Scientist: The target is a HypC/HybG/HupF family hydrogenase formation chaperone from Rhodoblastus sp.: MCMGTPMTVVESDEMVAQCRRGAEMRRISMALVGAQPPGACVLVHLDTAVRVLEADEARMIDEALEGLAAAMRGEPFEHRFADLQGAIPTLPEPPR

The starting nanobody, numbered sequentially along its chain, is: EVQLVESGGGLVQAGGSLRLSCVASGITISSNPMAWYRQPPGNERDWVATINGEDLYYADSVKGRFTVSRDNAKNTLYLQMNSLEPEDTATYYCWDVSRQIWGQGTLVTVSS

Co-folded model of the target and the binder:
């Protein structure tokens, strides 16, 4: 599953931002979204901010990523990846 | 309908203080990053401050003089501005960062 990661902008110009997720700091391309104020939430994929997130979206994505991480710590690859049926198709909230 | 409405601007002498308010309707601001920007006459809109949860962020030019806060019960964002200087003269806007919604602005004029 290749899901973007929510990160918080610490400092940004039009092209590059320093973004934080927990204790992690990364340089992120802002070419697609432009400059954002410190404190903005962006969805990061391949070191690029692909869009600005609402707080509820960021929270839901964070919870989904945390849930996936917990599942993977508990059961190597029997969760969702080995069970195509387990990705039961409905239109729930992310995170697929 | 979703609105952000700023108020509290006016004319003040250098060294004075003002408190700006931004009342939100149609949205709840308590969980979102909210920001203050200002646009000096004839210039671009500049970032002033952001509040995100308990984290507060300030532009270097206003640190120690301005304080951003919010009252979740009143769905209102505040900017307390102390030790005002003539270069603080601008129209001040609140901004819902996630929803990209601007308020209408409130004018602050600092005379020397």
């Amino acid at each position: 599953m290749c899901m973007g990661t929510p990160m918080t902008v610490v400092e940004s110009d039009e092209m590059v931002a320093q973004c934080r997720r927990g204790a992690e700091m990364r340089r992120i391309s802002m070419a697609l979204v432009g400059a954002q104020p410190p404190g903005a939430c962006v969805l990061v994929h391949l070191d690029t901010a692909v869009r600005v997130l609402e707080a509820d979206e960021a929270r839901m994505i964070d919870e989904a990523l945390e849930g996936l991480a917990a599942a993977m710590r508990g059961e190597p690859f029997e969760h969702r990846f080995a069970d195509l049926q387990g990705a039961i198709p409905t239109l729930p909230e992310p995170p697929r | 309908e979703v609105q952000l409405v700023e108020s509290g601007g006016g004319l003040v002498q250098a060294g004075g203080s003002l408190r700006l308010s931004c009342v939100a309707s149609g949205i709840t601001i308590s969980s979102n990053p909210m920001a203050w920007y200002r646009q000096p006459p004839g210039n671009e809109r500049d970032w002033v401050a952001t509040i995100n949860g308990e984290d507060l962020y300030y532009a270097d030019s206003v640190k120690g003089r301005f304080t951003v806060s919010r009252d979740n019960a009143k769905n209102t964002l505040y900017l307390q501005m102390n030790s005002l200087e003539p270069e603080d003269t601008a129209t001040y806007y609140c901004w819902d960062v996630s929803r990209q919604i601007w308020g209408q602005g409130t004018l602050v004029t600092v005379s020397s």

Colleague: Every structure and effect here is a computational prediction, with no experimental confirmation.

Scientist: What does S31E/S98T do to the starting binder?

Colleague: Ser31 in CDR1 grazes the target's Ala55 and Asp56, and Ser98 in CDR3 rests against its Glu54. The design scores far below the start, with no reliable placement. Glutamate may be repelled by those acidic target residues, though either mutation could be responsible.

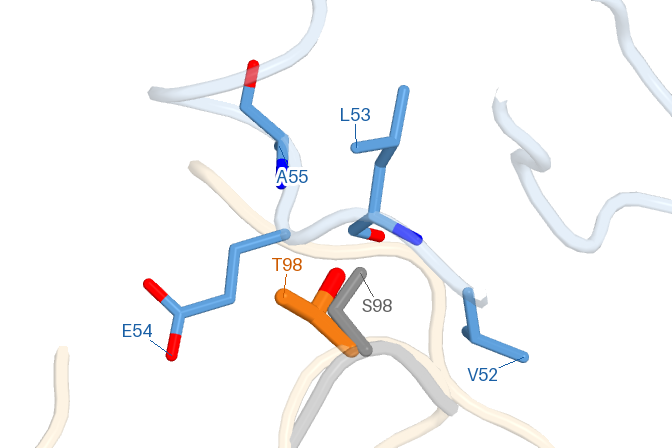
S98T overlaid on the earlier pose near target Glu54, with old side chains gray, new ones orange and target residues blue. Here and below, any dashes link polar atoms that lie close in one sampled model; a bond that most other predictions lack is treated as absent in the text.

Scientist: And Y57W/Q100R?

Colleague: Tyr57 in CDR2 lies against the target's Pro38 and Gly39, while Gln100 in CDR3 skims its Val52. Computed binding goes up, making this the current lead. Trp57 also reaches target Thr8, Arg100 hydrogen-bonds to the target's Val33 backbone, and the binder's Ser31 and Pro33 engage Glu54. Broader packing and longer reach could both contribute.

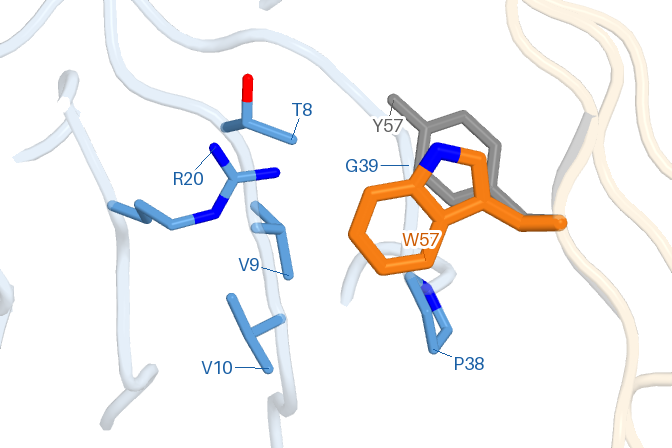
Y57W near target Thr8, Pro38 and Gly39, with the old binder overlaid on the new pose.

Scientist: What about N52F in CDR2?

Colleague: Asn52 hydrogen-bonds to the backbone of target Gly39. The mutation is strongly disfavored by the calculation, and the binder's position becomes uncertain. Phenylalanine cannot make that bond, and apparently nothing compensates in this setting.

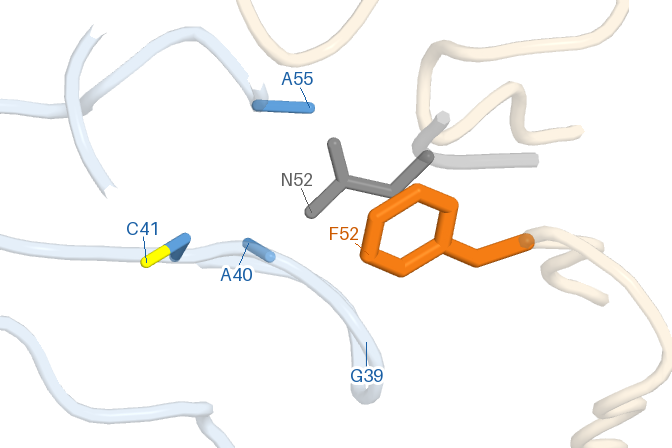
N52F beside target Gly39, Cys41 and Ala55.

Scientist: How does S98R fare?

Colleague: In the current lead, Ser98 contacts target Val52. The design scores above that lead and replaces it. Arg98 lies along Val52 and Glu54 and forms salt bridges with the target's Glu54 and Glu57, while framework Tyr37 picks up target Pro37. Pairing with the acids probably outweighs repulsion from the target's nearby Arg51.

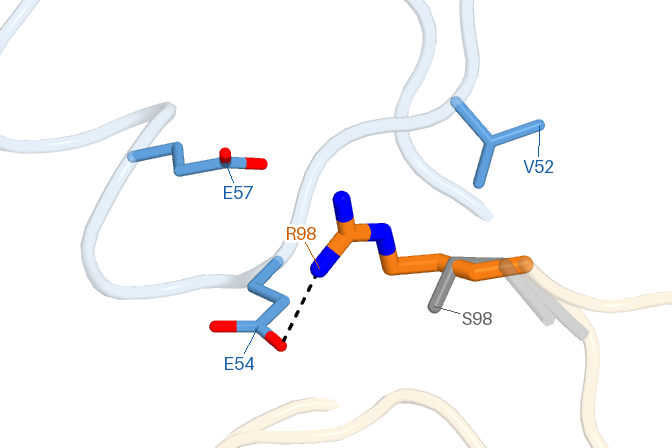
S98R with target Val52, Glu54 and Glu57.

Scientist: And R100T?

Colleague: Arg100 now hydrogen-bonds to the backbone at target Val33 and Ala35. The mutation is expected to reduce affinity, so arginine stays. Thr100 makes no lasting contact, presumably because it is too short to reach that loop.

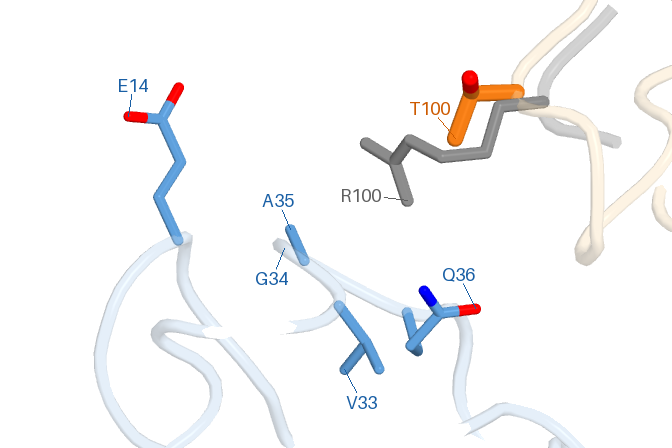
R100T near target Val33 and Ala35.

Scientist: What happens with G53F/V97K?

Colleague: Gly53 in CDR2 brushes target Ala55, and Val97 in CDR3 sits against target Pro37. Computed binding goes down sharply, and no dependable complex emerges. A ring replacing glycine may crowd the loop, or lysine may bring charge into a nonpolar contact.

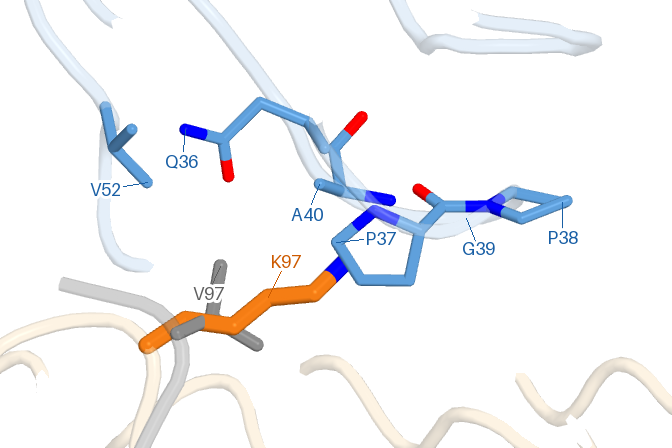
V97K overlaid on the earlier pose near target Pro37 and Ala40.

Scientist: What does N52F do with Arg98 present?

Colleague: Asn52 still bonds to the target's Gly39 backbone. The design scores far below the current lead, again without a trustworthy placement. Arg98 evidently isn't enough to accommodate the swap.

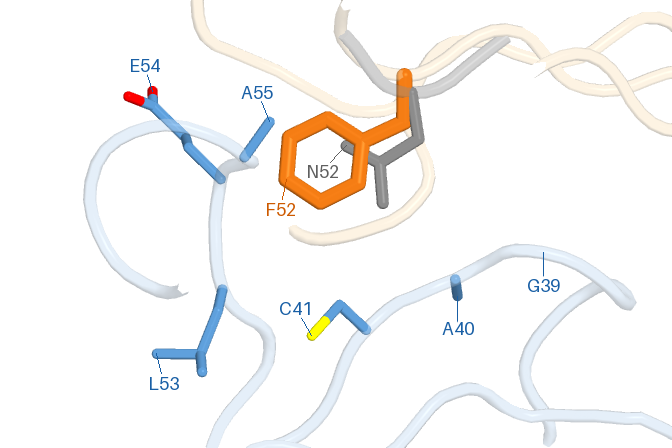
N52F overlaid on the earlier pose near target Gly39 and Cys41.

Scientist: And W57S?

Colleague: Trp57 covers the target's Thr8, Val10, Pro38 and Gly39. The calculation disfavors this mutation. Ser57 only just reaches Pro38 and Gly39, suggesting that this patch needs the broad face of a ring.

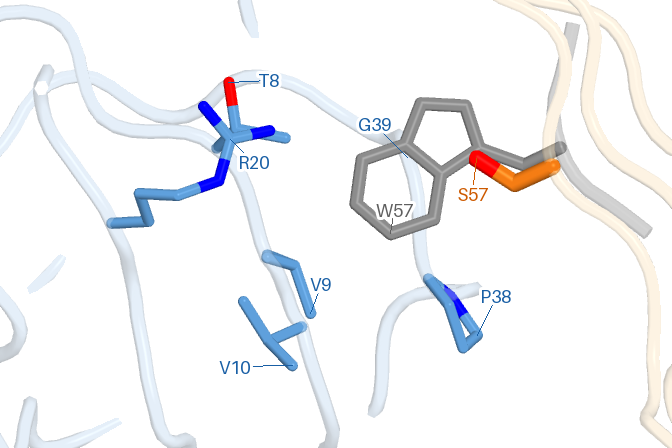
W57S beside target Thr8, Val10, Pro38 and Gly39.

Scientist: How about N52D/R98K?

Colleague: Asn52 supplies the bond to target Gly39, and Arg98 the salt bridges to target Glu54 and Glu57. The pair is expected to reduce affinity greatly, and the binding geometry is unresolved. Aspartate cannot donate a hydrogen bond to a backbone carbonyl, and lysine offers fewer donors than arginine. Either might matter.

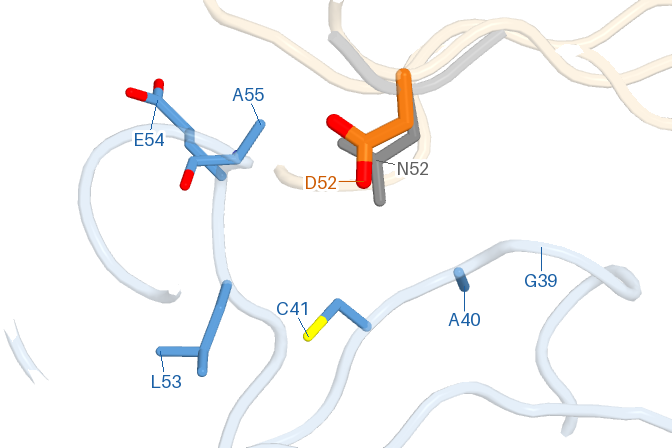
N52D overlaid on the earlier pose near target Gly39 and Glu54.

Scientist: What does S31G change?

Colleague: Ser31 hydrogen-bonds to target Glu54. Computed binding is essentially unchanged, and the current lead keeps serine. Gly31 has only a faint contact with Glu54, while the binder's Asn52 gains one with target Ala55. The serine's bond seems dispensable or readily offset.

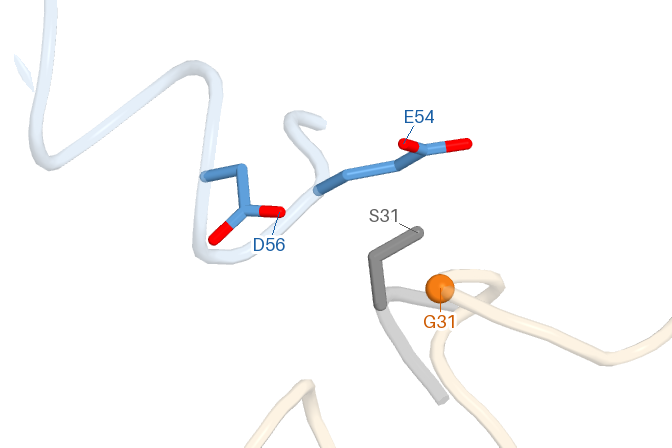
S31G near target Glu54 and Asp56.

Scientist: And N32S/N52F/V97A/R100K together?

Colleague: Asn32 in CDR1 grazes target Glu54, Asn52 bonds to Gly39, Val97 meets Pro37, and Arg100 bonds to Val33 and Ala35. The calculation favors this design, which becomes the current lead. Phe52 nestles against the target's Cys41, Leu53, Glu54 and Ala55. Ala97 keeps Pro37 and bonds through its backbone to target Gln36, Lys100 retains the Val33 bond, and Ser32 has no persistent contact. The binder's Ser31 also gains a backbone bond with Ala55. Since N52F alone is disfavored, its companions may let the loops shift to seat the ring, but none can be singled out.

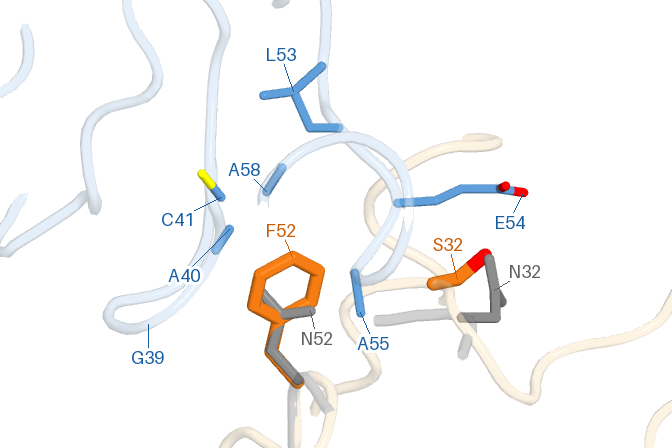
N52F and N32S with target Cys41, Leu53, Glu54 and Ala55.

Scientist: What about S31T/P33Y/F52H/R98G?

Colleague: Ser31 contacts target Glu54 and Ala55, and Pro33 in CDR1 touches target Ala40 and Val52. Phe52 occupies the Cys41 patch, and Arg98 pairs with Glu54. The design scores far below the current lead and has no credible docked arrangement. Losing the salt bridge, adding bulk at 33 and making the ring at 52 more polar are all possible causes.

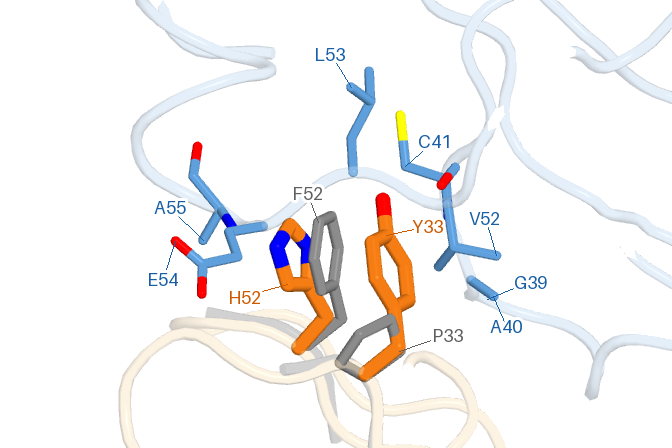
P33Y and F52H overlaid on the earlier pose near target Ala40, Cys41 and Glu54.

Scientist: And the reversions F52N/R98S?

Colleague: Phe52 lies against target Cys41 and Leu53 through Ala55, while Arg98 contacts Val52 and pairs with Glu54. Computed binding goes down. Asn52 bonds to the target backbone at Gly39 and Ala55, but Ser98 hardly reaches Val52, and the binder's Ser31 loses its backbone bond. The new bonds apparently don't repay the lost packing and charge pairing.

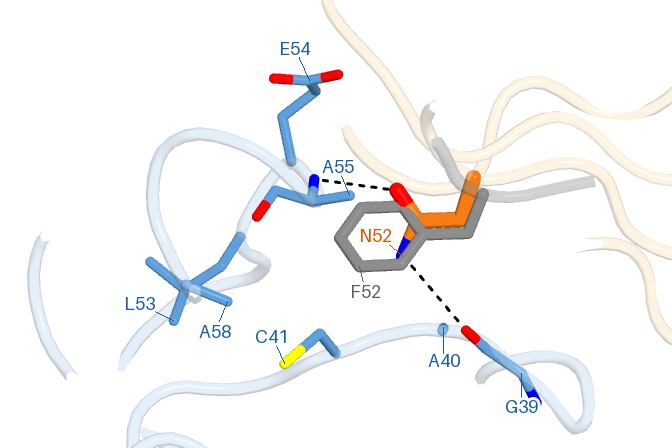
F52N near target Gly39, Cys41 and Ala55.

Scientist: How does F52N/W57Y compare?

Colleague: Phe52 has those same contacts, and Trp57 spans target Thr8, Val10, Pro38 and Gly39. This pair is expected to reduce affinity, so the current lead stands. Asn52 again bonds to Gly39 and Ala55, while Tyr57 keeps only Gly39. The binder's Arg98 gains a salt bridge to Glu57, but Ser31 loses contacts. Both lower-scoring reversion designs lack Phe52, which suggests the ring matters in this setting without isolating it.

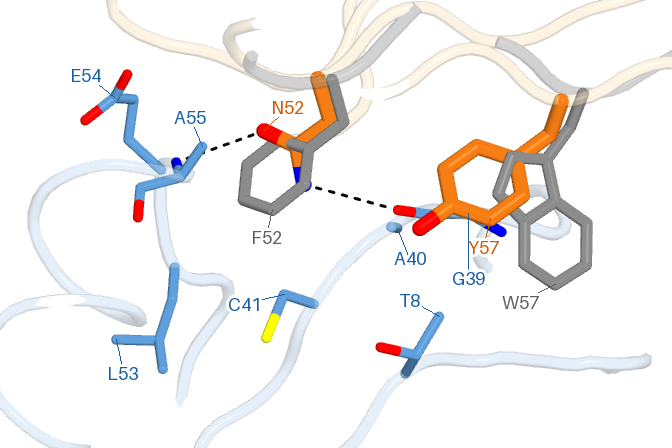
F52N and W57Y with target Thr8, Gly39, Cys41 and Ala55.

Scientist: What does P33T do?

Colleague: Pro33 rests on the target's Ala40 and Val52. The mutation is expected to enhance affinity and joins the current lead. Thr33 keeps Ala40 and hydrogen-bonds to target Glu54 through both backbone and side chain. Proline has neither a backbone NH nor a hydroxyl, which likely explains the gain. Framework Trp47 also picks up target Pro37, although Ser31 loses contacts and the binder's Asp96 ends up near the like-charged Glu54.

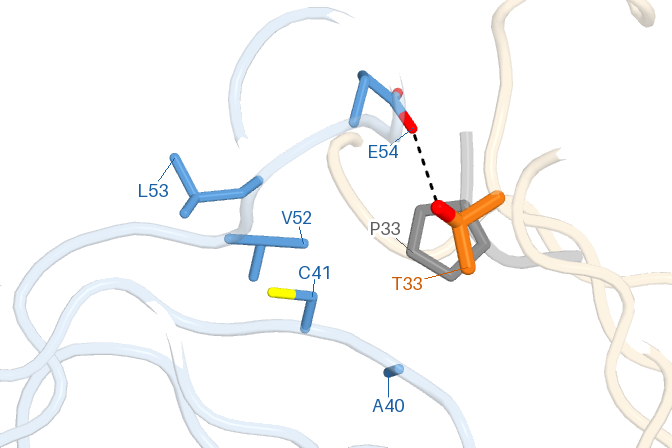
P33T with target Ala40, Val52 and Glu54.

Scientist: And W57Y/A97V?

Colleague: Trp57 touches target Thr8, Pro38 and Gly39, and Ala97 bonds through its backbone to target Gln36. The design scores above the current lead and takes its place. Tyr57 keeps Thr8 and Gly39, and Val97 leans on target Pro37. Valine may restore useful nonpolar contact, but several other contacts disappear, so the interface doesn't clearly explain the gain.

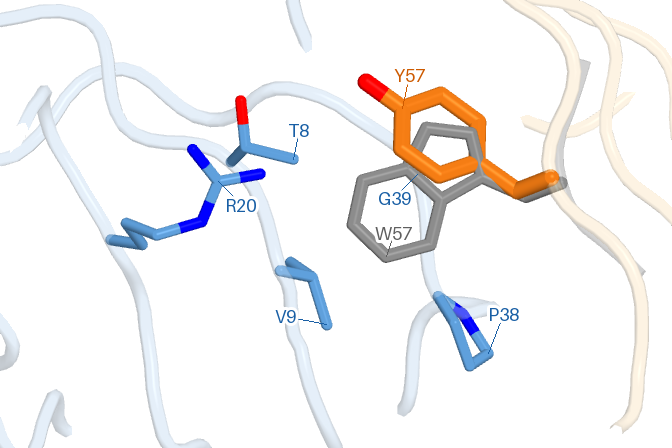
W57Y beside target Thr8, Pro38 and Gly39.

Scientist: Which design is best overall?

Colleague: That one. It carries N32S/P33T/N52F/S98R/Q100K, scores far above the start and has a confidently predicted interface. Its sequence is: EVQLVESGGGLVQAGGSLRLSCVASGITISSSTMAWYRQPPGNERDWVATIFGEDLYYADSVKGRFTVSRDNAKNTLYLQMNSLEPEDTATYYCWDVRRKIWGQGTLVTVSS

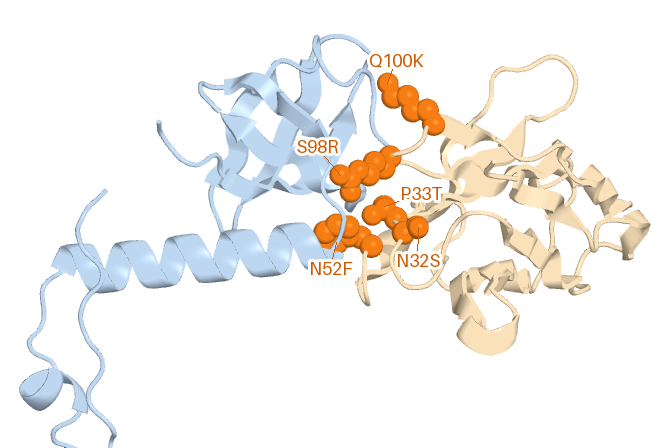
The final complex, with the target pale blue, the binder pale orange and side chains that differ from the start as orange spheres.

Scientist: So what does this target want from a binder?

Colleague: At the target's acidic Glu54 and Glu57, the predictions favor hydrogen-bond donors and positive charge, supplied by the binder's Thr33 and Arg98. Along the target's Pro37 to Gly39 loop, they favor nonpolar contact from Trp47, Val97 and an aromatic residue at 57, either tyrosine or tryptophan depending on context. The binder's Thr50, never varied, bonds to that loop's backbone. Position 100 suits a long donor, lysine or arginine, that reaches the target's Val33 backbone.

Position 52 depends on its surroundings. Phenylalanine against target Cys41 and Ala55 is favored only alongside other mutations, and without them asparagine does far better. The predictions argue against short side chains at 57 and 100 and, less certainly because those mutations come in pairs, against acids at 31 or 52, bulk at 53 and lysine at 97.